User: The target is an MxaD family protein from a Gammaproteobacteria bacterium: MKVITLRDELPYSVETVWKILSDVTRCDWVPSVDSIVLQDNVRKFKMDGIGEIQEKILVNDPETYRLQYSAIKTPSPLTHHLATIDLEKSGENCILNWTSEIEPEEFGVAVENGMRISLDGLKQVLADAD

The starting design is a 79-residue minibinder: NKEEEADKIIFLLLVRFIKSGAAIVKKMKKKGGADAAAAQARIKEQLLDAIDILGSKGYKSFNPETVKELKSLVDYLFQ

Predicted starting complex, target first:
Amino acid sequence: MKVITLRDELPYSVETVWKILSDVTRCDWVPSVDSIVLQDNVRKFKMDGIGEIQEKILVNDPETYRLQYSAIKTPSPLTHHLATIDLEKSGENCILNWTSEIEPEEFGVAVENGMRISLDGLKQVLADAD
Amino acid sequence: NKEEEADKIIFLLLVRFIKSGAAIVKKMKKKGGADAAAAQARIKEQLLDAIDILGSKGYKSFNPETVKELKSLVDYLFQ
């Protein structure tokens, strides 16, 4: 099992960041995803040239600012995936903690890079709205 | 086989992330924010690091020639 943890402090309120993350079909900040359809707490989308992905939303809690999801269908042979995003208030700023559990470990570098690019996309959308 | 299939998927994902990273930087530059140059350097570095790590693991899809081509793509898109 590979465990990846990213931590970043964002110069935006927790509420501002949470509004984006809690909207689980919003994909303007996610790389290579044009649209997301949500059905029964499963978000479904395609990445061109790669295939269909389905992720079950396990936790979407505005009281704790926790989003947790797991890939249940992928074109890749993943045997385990669990992702958790936790937001914390830090003065007027937001601390974002993003943890992903991956099996097999050979997908770890790709998943980590996708998380880092997505975080950069989130920063870009937040800056655009400012 | 499964190893070869996984290698190909990882390669395709990396190409997508290179293109996405370049698009993000382009949007930041167009807005004219003070942080665009720093973001460009950071995103470029993280992509180059990922390419190097994958090349060092001996994956067939990340042979030395492919690694060189991916780095050239990063340099081209991030100029």
């Amino acid at each position: 099992m590979k465990v990846i943890t990213l931590r970043d402090e964002l110069p935006y309120s927790v509420e501002t960041v949470w509004k984006i993350l809690s909207d689980v079909t919003r994909c303007d900040w996610v790389p290579s995803v044009d649209s997301i359809v949500l059905q029964d707490n499963v978000r479904k989308f395609k990445m061109d040239g790669i295939g269909e992905i389905q992720e079950k939303i396990l936790v979407n809690d505005p009281e704790t600012y926790r989003l947790q999801y797991s890939a249940i269908k992928t074109p890749s042979p993943l045997t385990h995936h669990l992702a958790t995003i936790d937001l914390e208030k830090s003065g007027e700023n937001c601390i974002l903690n993003w943890t992903s559990e991956i099996e097999p470990e050979e997908f770890g570098v790709a998943v980590e890079n996708g998380m880092r690019i997505s975080l950069d996309g989130l920063k870009q959308v937040l800056a655009d709205a400012d | 086989n499964k190893e070869e299939e996984a290698d190909k998927i990882i390669f395709l994902l990396l190409v997508r992330f290179i293109k996405s990273g370049a698009a993000i930087v382009k949007k930041m530059k167009k807005k004219g924010g003070a942080d665009a140059a720093a973001a460009q350097a950071r995103i470029k570095e993280q992509l180059l690091d990922a390419i190097d790590i994958l090349g060092s693991k001996g994956y067939k899809s990340f042979n030395p020639e492919t690694v060189k081509e991916l780095k050239s793509l990063v340099d081209y898109l991030f100029q």

How does it sit on the target?

Reply: All structures and effects here are computed, not measured in an experiment. The binder's first helix runs along the target: A6, I9 and I10 meet target F107, L13 meets M47 and I50, and I24 and M28 reach Q124. From the second helix, R42 forms a salt bridge with target D120, and L54 rests on V109. Each trial alters the parent, the best design so far.

User: Binder L13 packs against target M47 and I50, and R42 pairs with D120. With L13->F and R42->Y, would binding suffer?

Reply: Yes, predicted binding suffers badly, and the variant cannot be placed on the target with confidence. Phenylalanine may crowd its site, and tyrosine cannot form the salt bridge, but either mutation could be responsible.

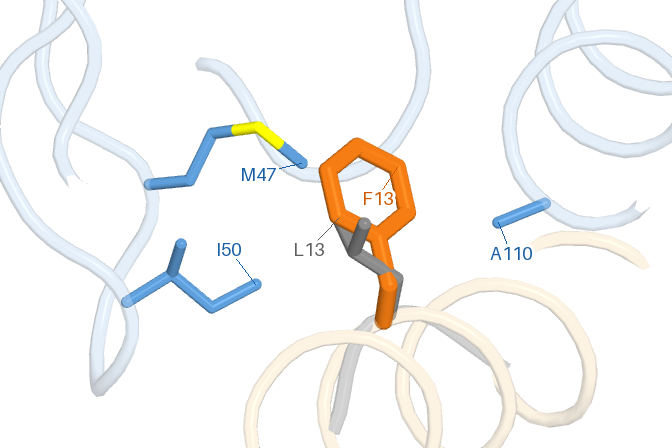
L13->F overlaid on the parent's pose near M47, I50 and A110, with the old side chain gray, the new one orange and target residues blue. Dashes in these pictures mark polar contacts in a single prediction; the discussion ignores those that don't recur across predictions.

User: Binder F17 lies against target P31, N113 and G114. Does F17->N undermine what the parent does well?

Reply: No, it builds on it: predicted binding improves, making this the new parent. N17 hydrogen-bonds to target N113 and the A110 backbone, and packs against N113 and I117. A small amide probably suits these polar groups better than a ring that cannot satisfy them. Other contacts shift too: binder R16 trades a hydrogen bond to the target's D48 backbone for one to S32.

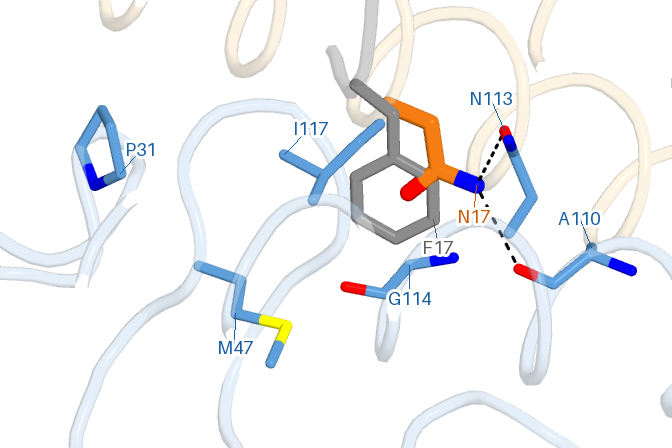
F17->N among target P31, A110, N113, G114 and I117.

User: Binder Q46 leans on target R116, and K57 grazes V109. Should I expect Q46->R with K57->I to change binding?

Reply: Expect it to stay intact, so the parent stands. R46 still packs against R116, their like charges perhaps offsetting any gain, and I57 makes no lasting contact.

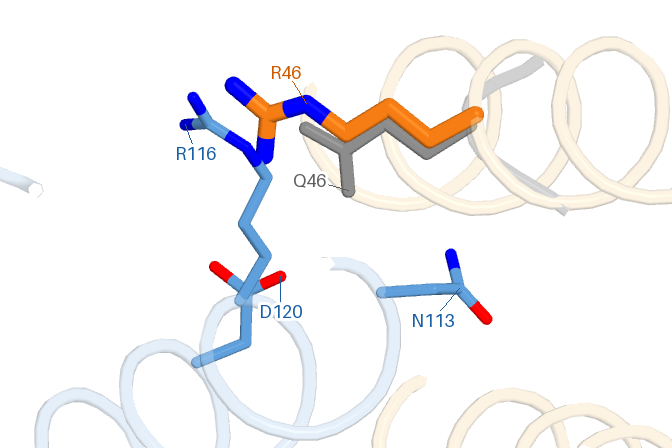
Q46->R beside target N113, R116 and D120.

User: Binder R16 contacts target S32 and M47, and S20 touches P31. What's the verdict on R16->H with S20->A?

Reply: Indifferent: no real change is predicted, and neither is kept. H16 loses the S32 hydrogen bond but packs against S32, M47 and I50, while A20 still covers P31. Packing may be enough here.

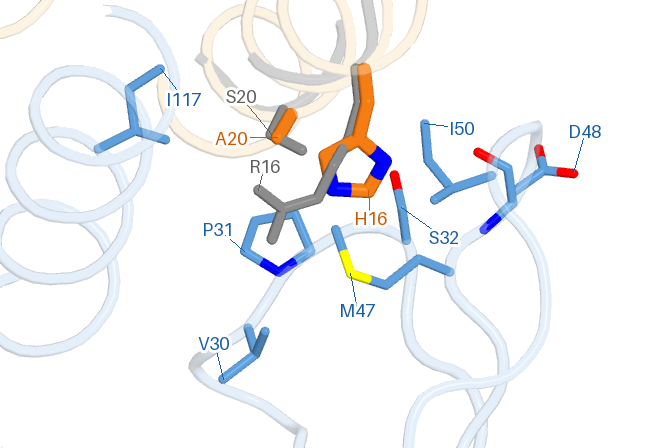
R16->H and S20->A near target P31, S32, M47 and I50.

User: Binder K2 has no stable contact, while I24 touches target P31, I117, D120 and G121. Are K2->L and I24->L likely to strengthen binding?

Reply: Yes, the prediction improves, and both enter the parent. L2 reaches target P77, L24 lies against D120, G121 and Q124, and binder S20 regains a hydrogen bond to S32. Leucine may add nonpolar contact at the helix tip or fit the target's helix better at 24; their shares cannot be separated.

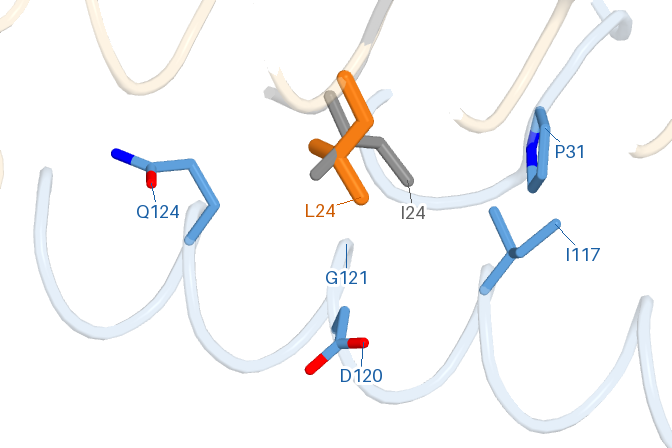
I24->L near target P31, I117, D120, G121 and Q124.

User: Binder Y59, in a loop, only brushes target E106. Would binding suffer with Y59->H?

Reply: No, it is predicted to hold steady, and Y59 stays. Histidine loses that faint contact, which apparently contributes little.

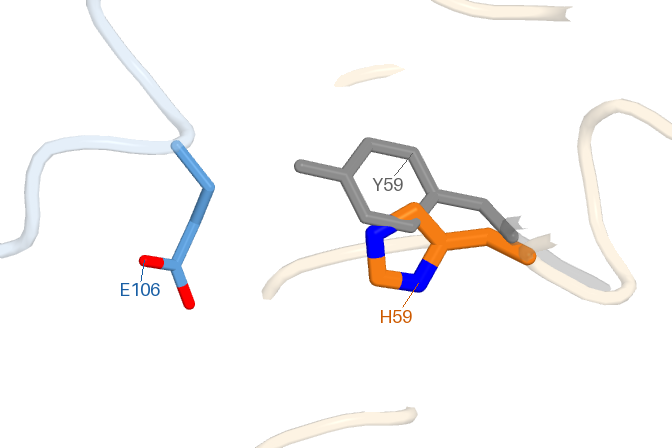
Y59->H near target E106.

User: Binder R16 now hydrogen-bonds to the target's P31 backbone and packs against S32, M47 and I50; Q46 touches R116. Does R16->H with Q46->E undermine the parent?

Reply: No, it keeps pace in the predictions, without replacing it. H16 retains M47 and I50 and bonds to the D48 backbone, possibly compensating. E46 sits near the like-charged target D120, and binder S20 loses its packing on P31.

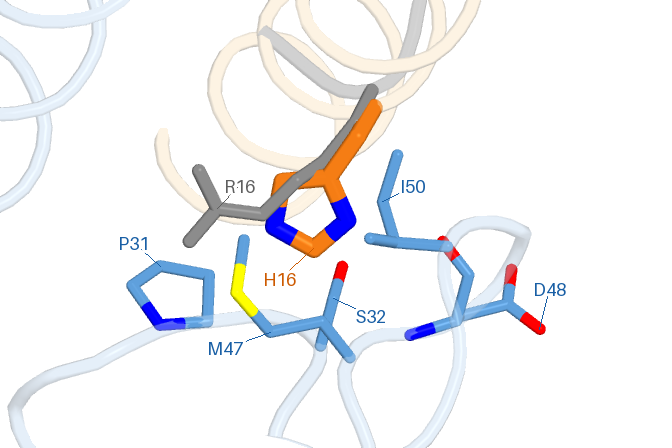
R16->H among target P31, S32, M47, D48 and I50.

User: Binder I9 packs against target P75, S76 and F107. Should I9->M leave binding intact or change it?

Reply: Leave it intact, by prediction, so I9 remains. Methionine keeps those neighbors and adds P77, suggesting that either hydrophobic side chain covers this patch adequately.

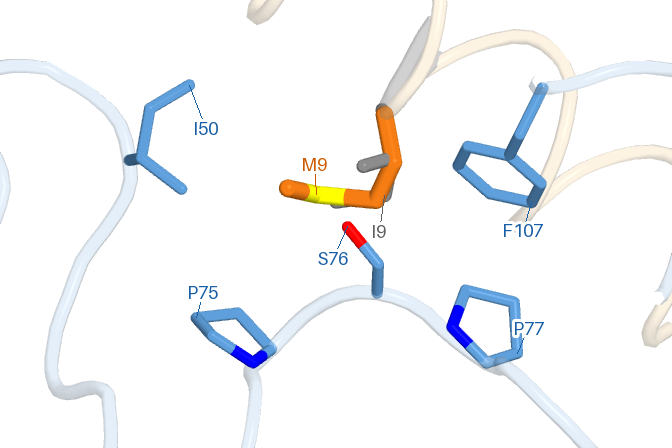
I9->M beside target P75, S76, P77 and F107.

User: Binder A34 is in a loop, clear of the target. What's the verdict on A34->P?

Reply: No real change in computed binding, and it is not adopted. Proline restricts the backbone but makes no target contact either.

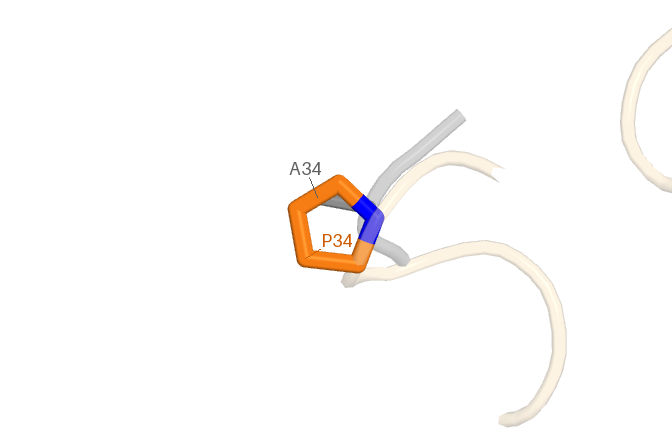
A34->P, with no target residue close enough to draw.

User: Binder E5 has no persistent contact, and L47 skims target N113 and I117. Are E5->L and L47->T likely to strengthen binding?

Reply: No, they are predicted to be neutral together, and the parent stays. L5 touches target P77 and T47 hydrogen-bonds to N113, so these new contacts do not explain the outcome.

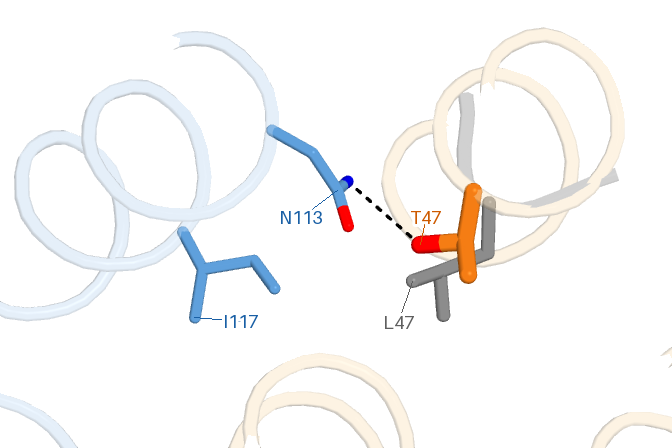
L47->T beside target N113 and I117.

User: Binder D35 is another loop residue off the interface. Would D35->E hurt binding?

Reply: No, modelled binding holds, and D35 stays. Glutamate keeps the charge and, although longer, still finds no steady partner.

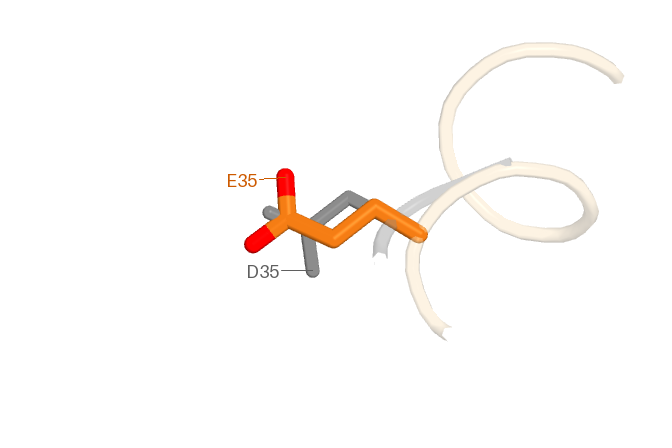
D35->E, with no target residue within drawing range.

User: Binder I43 rests against target D120. Does I43->M undermine that?

Reply: No, predicted binding keeps pace, and I43 is retained. Methionine also packs against D120, so branching seems unnecessary here.

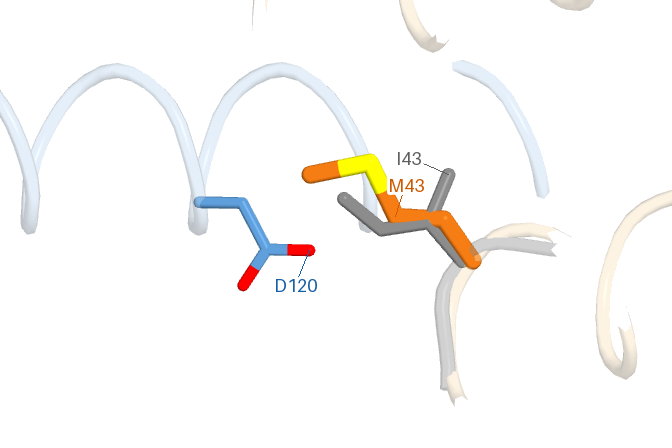
I43->M against target D120.

User: Take R16->H alone, replacing the binder arginine that contacts target P31, S32, M47 and I50. Should I expect a change?

Reply: No, expect binding to stay intact, with the parent unchanged. Histidine again packs against M47 and I50, and its bond to the D48 backbone plausibly replaces the one to P31.

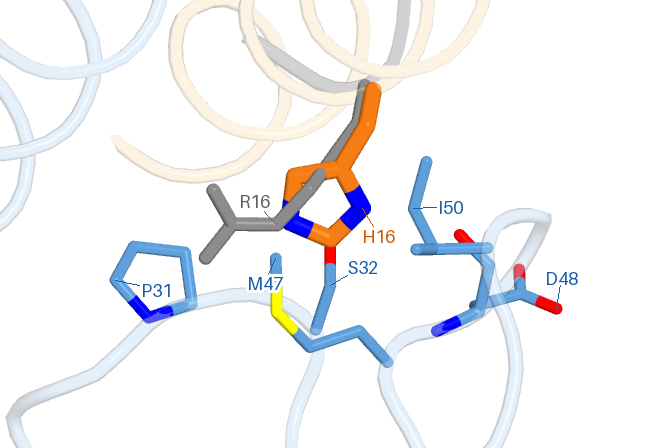
R16->H near target P31, S32, M47, D48 and I50.

User: And the verdict on Q46->E alone, where the binder's glutamine touches target R116?

Reply: Indifferent in the predictions, so Q46 stays. Glutamate forms no salt bridge with R116 and lies near D120. With opposite target charges close together, this spot may favor neither sign.

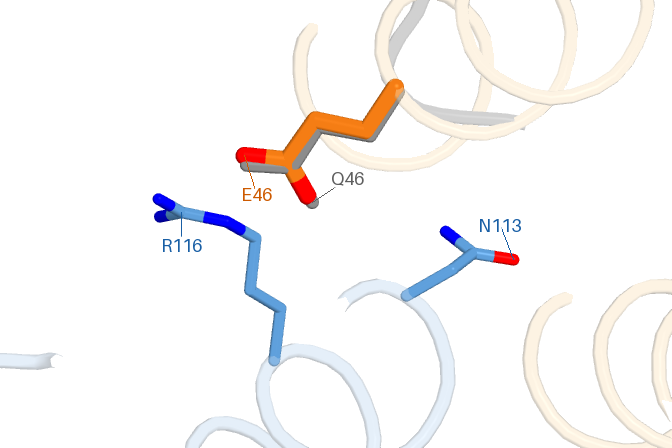
Q46->E near target N113 and R116.

User: Binder L13 now packs against target I50, F107 and A110, and L54 against V109. Are L13->F and L54->V likely to strengthen binding?

Reply: No, they are predicted to weaken it, and both are dropped. Each keeps its neighbors, but binder A6 loses target F107 while L14 gains A110, hinting that a bulky ring shifts the helix. Both variants carrying L13->F fare worse, which casts suspicion on it, though it never appears alone and the shorter valine could also contribute.

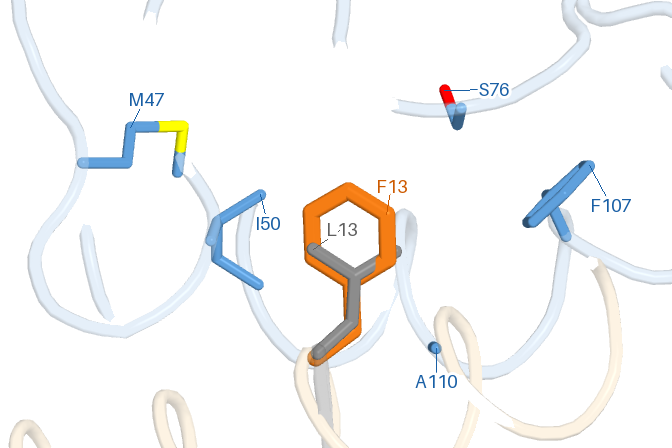
L13->F among target M47, I50, S76, F107 and A110.

User: Would binding suffer if R16->Q replaced the binder arginine spanning target P31, S32, M47 and I50?

Reply: No, it holds steady computationally, and R16 remains. Glutamine touches only S32, and binder S20 loses its hydrogen bond there. The contacts at 16 thus appear dispensable, even without a substitute bond.

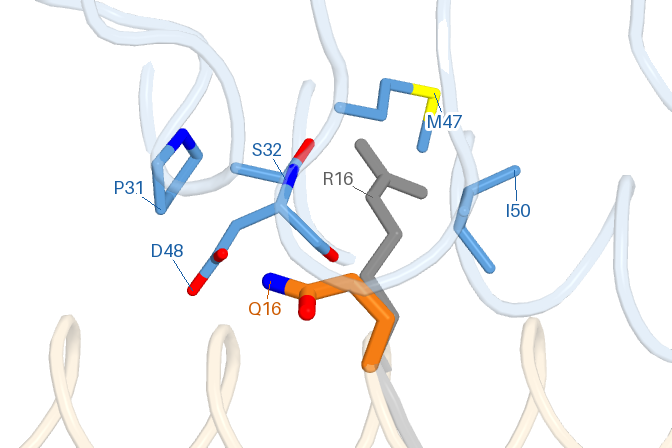
R16->Q near target P31, S32, M47 and I50.

User: Binder L12 just grazes target G49 and I50, next to R16's patch at P31, S32, M47 and I50. Does L12->K with R16->H undermine the parent?

Reply: No, the pair is predicted to keep pace and is not carried forward. H16 again bonds to the D48 backbone. K12 stays marginal, probably leaving its charge in solvent.

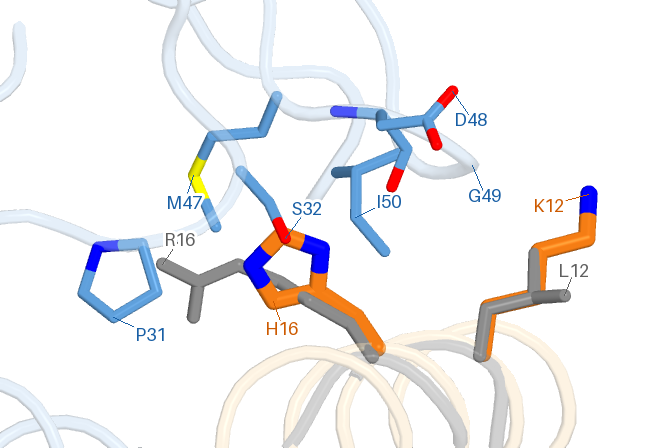
L12->K and R16->H near target M47, D48, G49 and I50.

User: Binder A6 touches target F107. Should A6->V leave binding intact or change it?

Reply: It should leave predicted binding intact, so A6 stays. Valine keeps F107 and adds P77; there seems to be room, but no reward for filling it.

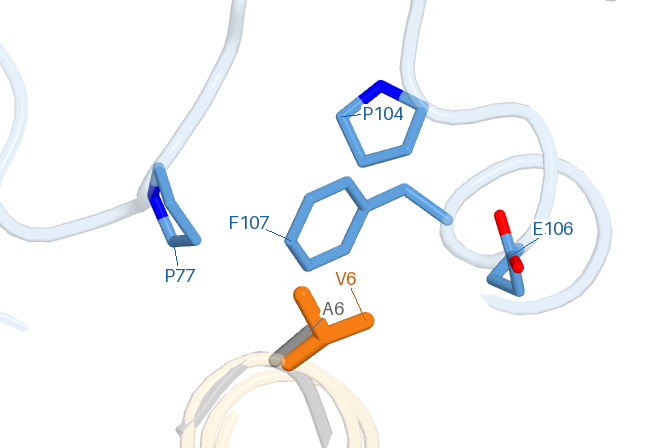
A6->V beside target P77 and F107.

User: What's the verdict on A6->D, at that same contact with target F107?

Reply: Again no real predicted change, and the parent stands. Aspartate touches P77 instead of F107. Tolerance of a charge suggests this position is partly exposed.

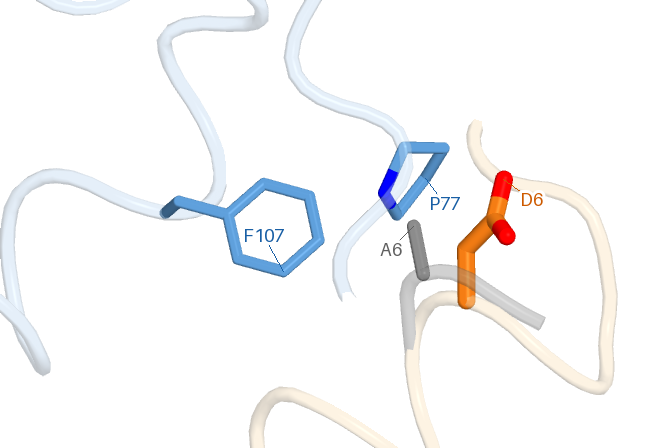
A6->D near target P77 and F107.

User: Which design is best overall?

Reply: The one carrying K2->L, F17->N and I24->L, with a confidently modelled interface and better predicted binding than the start: NLEEEADKIIFLLLVRNIKSGAALVKKMKKKGGADAAAAQARIKEQLLDAIDILGSKGYKSFNPETVKELKSLVDYLFQ

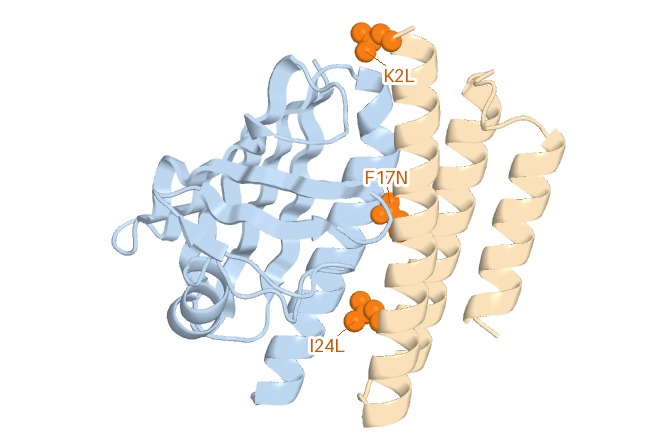
The final complex, with the target pale blue, the binder pale orange and the side chains that differ from the start as orange spheres.

User: What does this target want from a binder?

Reply: The predictions favor a helix with aliphatic side chains at 9, 10 and 13 covering target F107 and its surroundings, followed by asparagine at 17, bonding to N113 and the A110 backbone. That asparagine is the one gain traced to a single mutation. Leucines at 2 and 24 are favored as a pair, reaching target P77 and the stretch from D120 to Q124. The modelled interface also has salt bridges from binder R42 to D120 and K31 to D128, and L54 on V109, though none is tested alone.

Binder positions 6, 16 and 46 tolerate varied chemistry, and the loop mutations make little difference. The predictions argue against phenylalanine at 17 and, less conclusively, against phenylalanine at 13 or giving up R42 or L54. Extra contacts at the rim do not by themselves promise stronger predicted binding.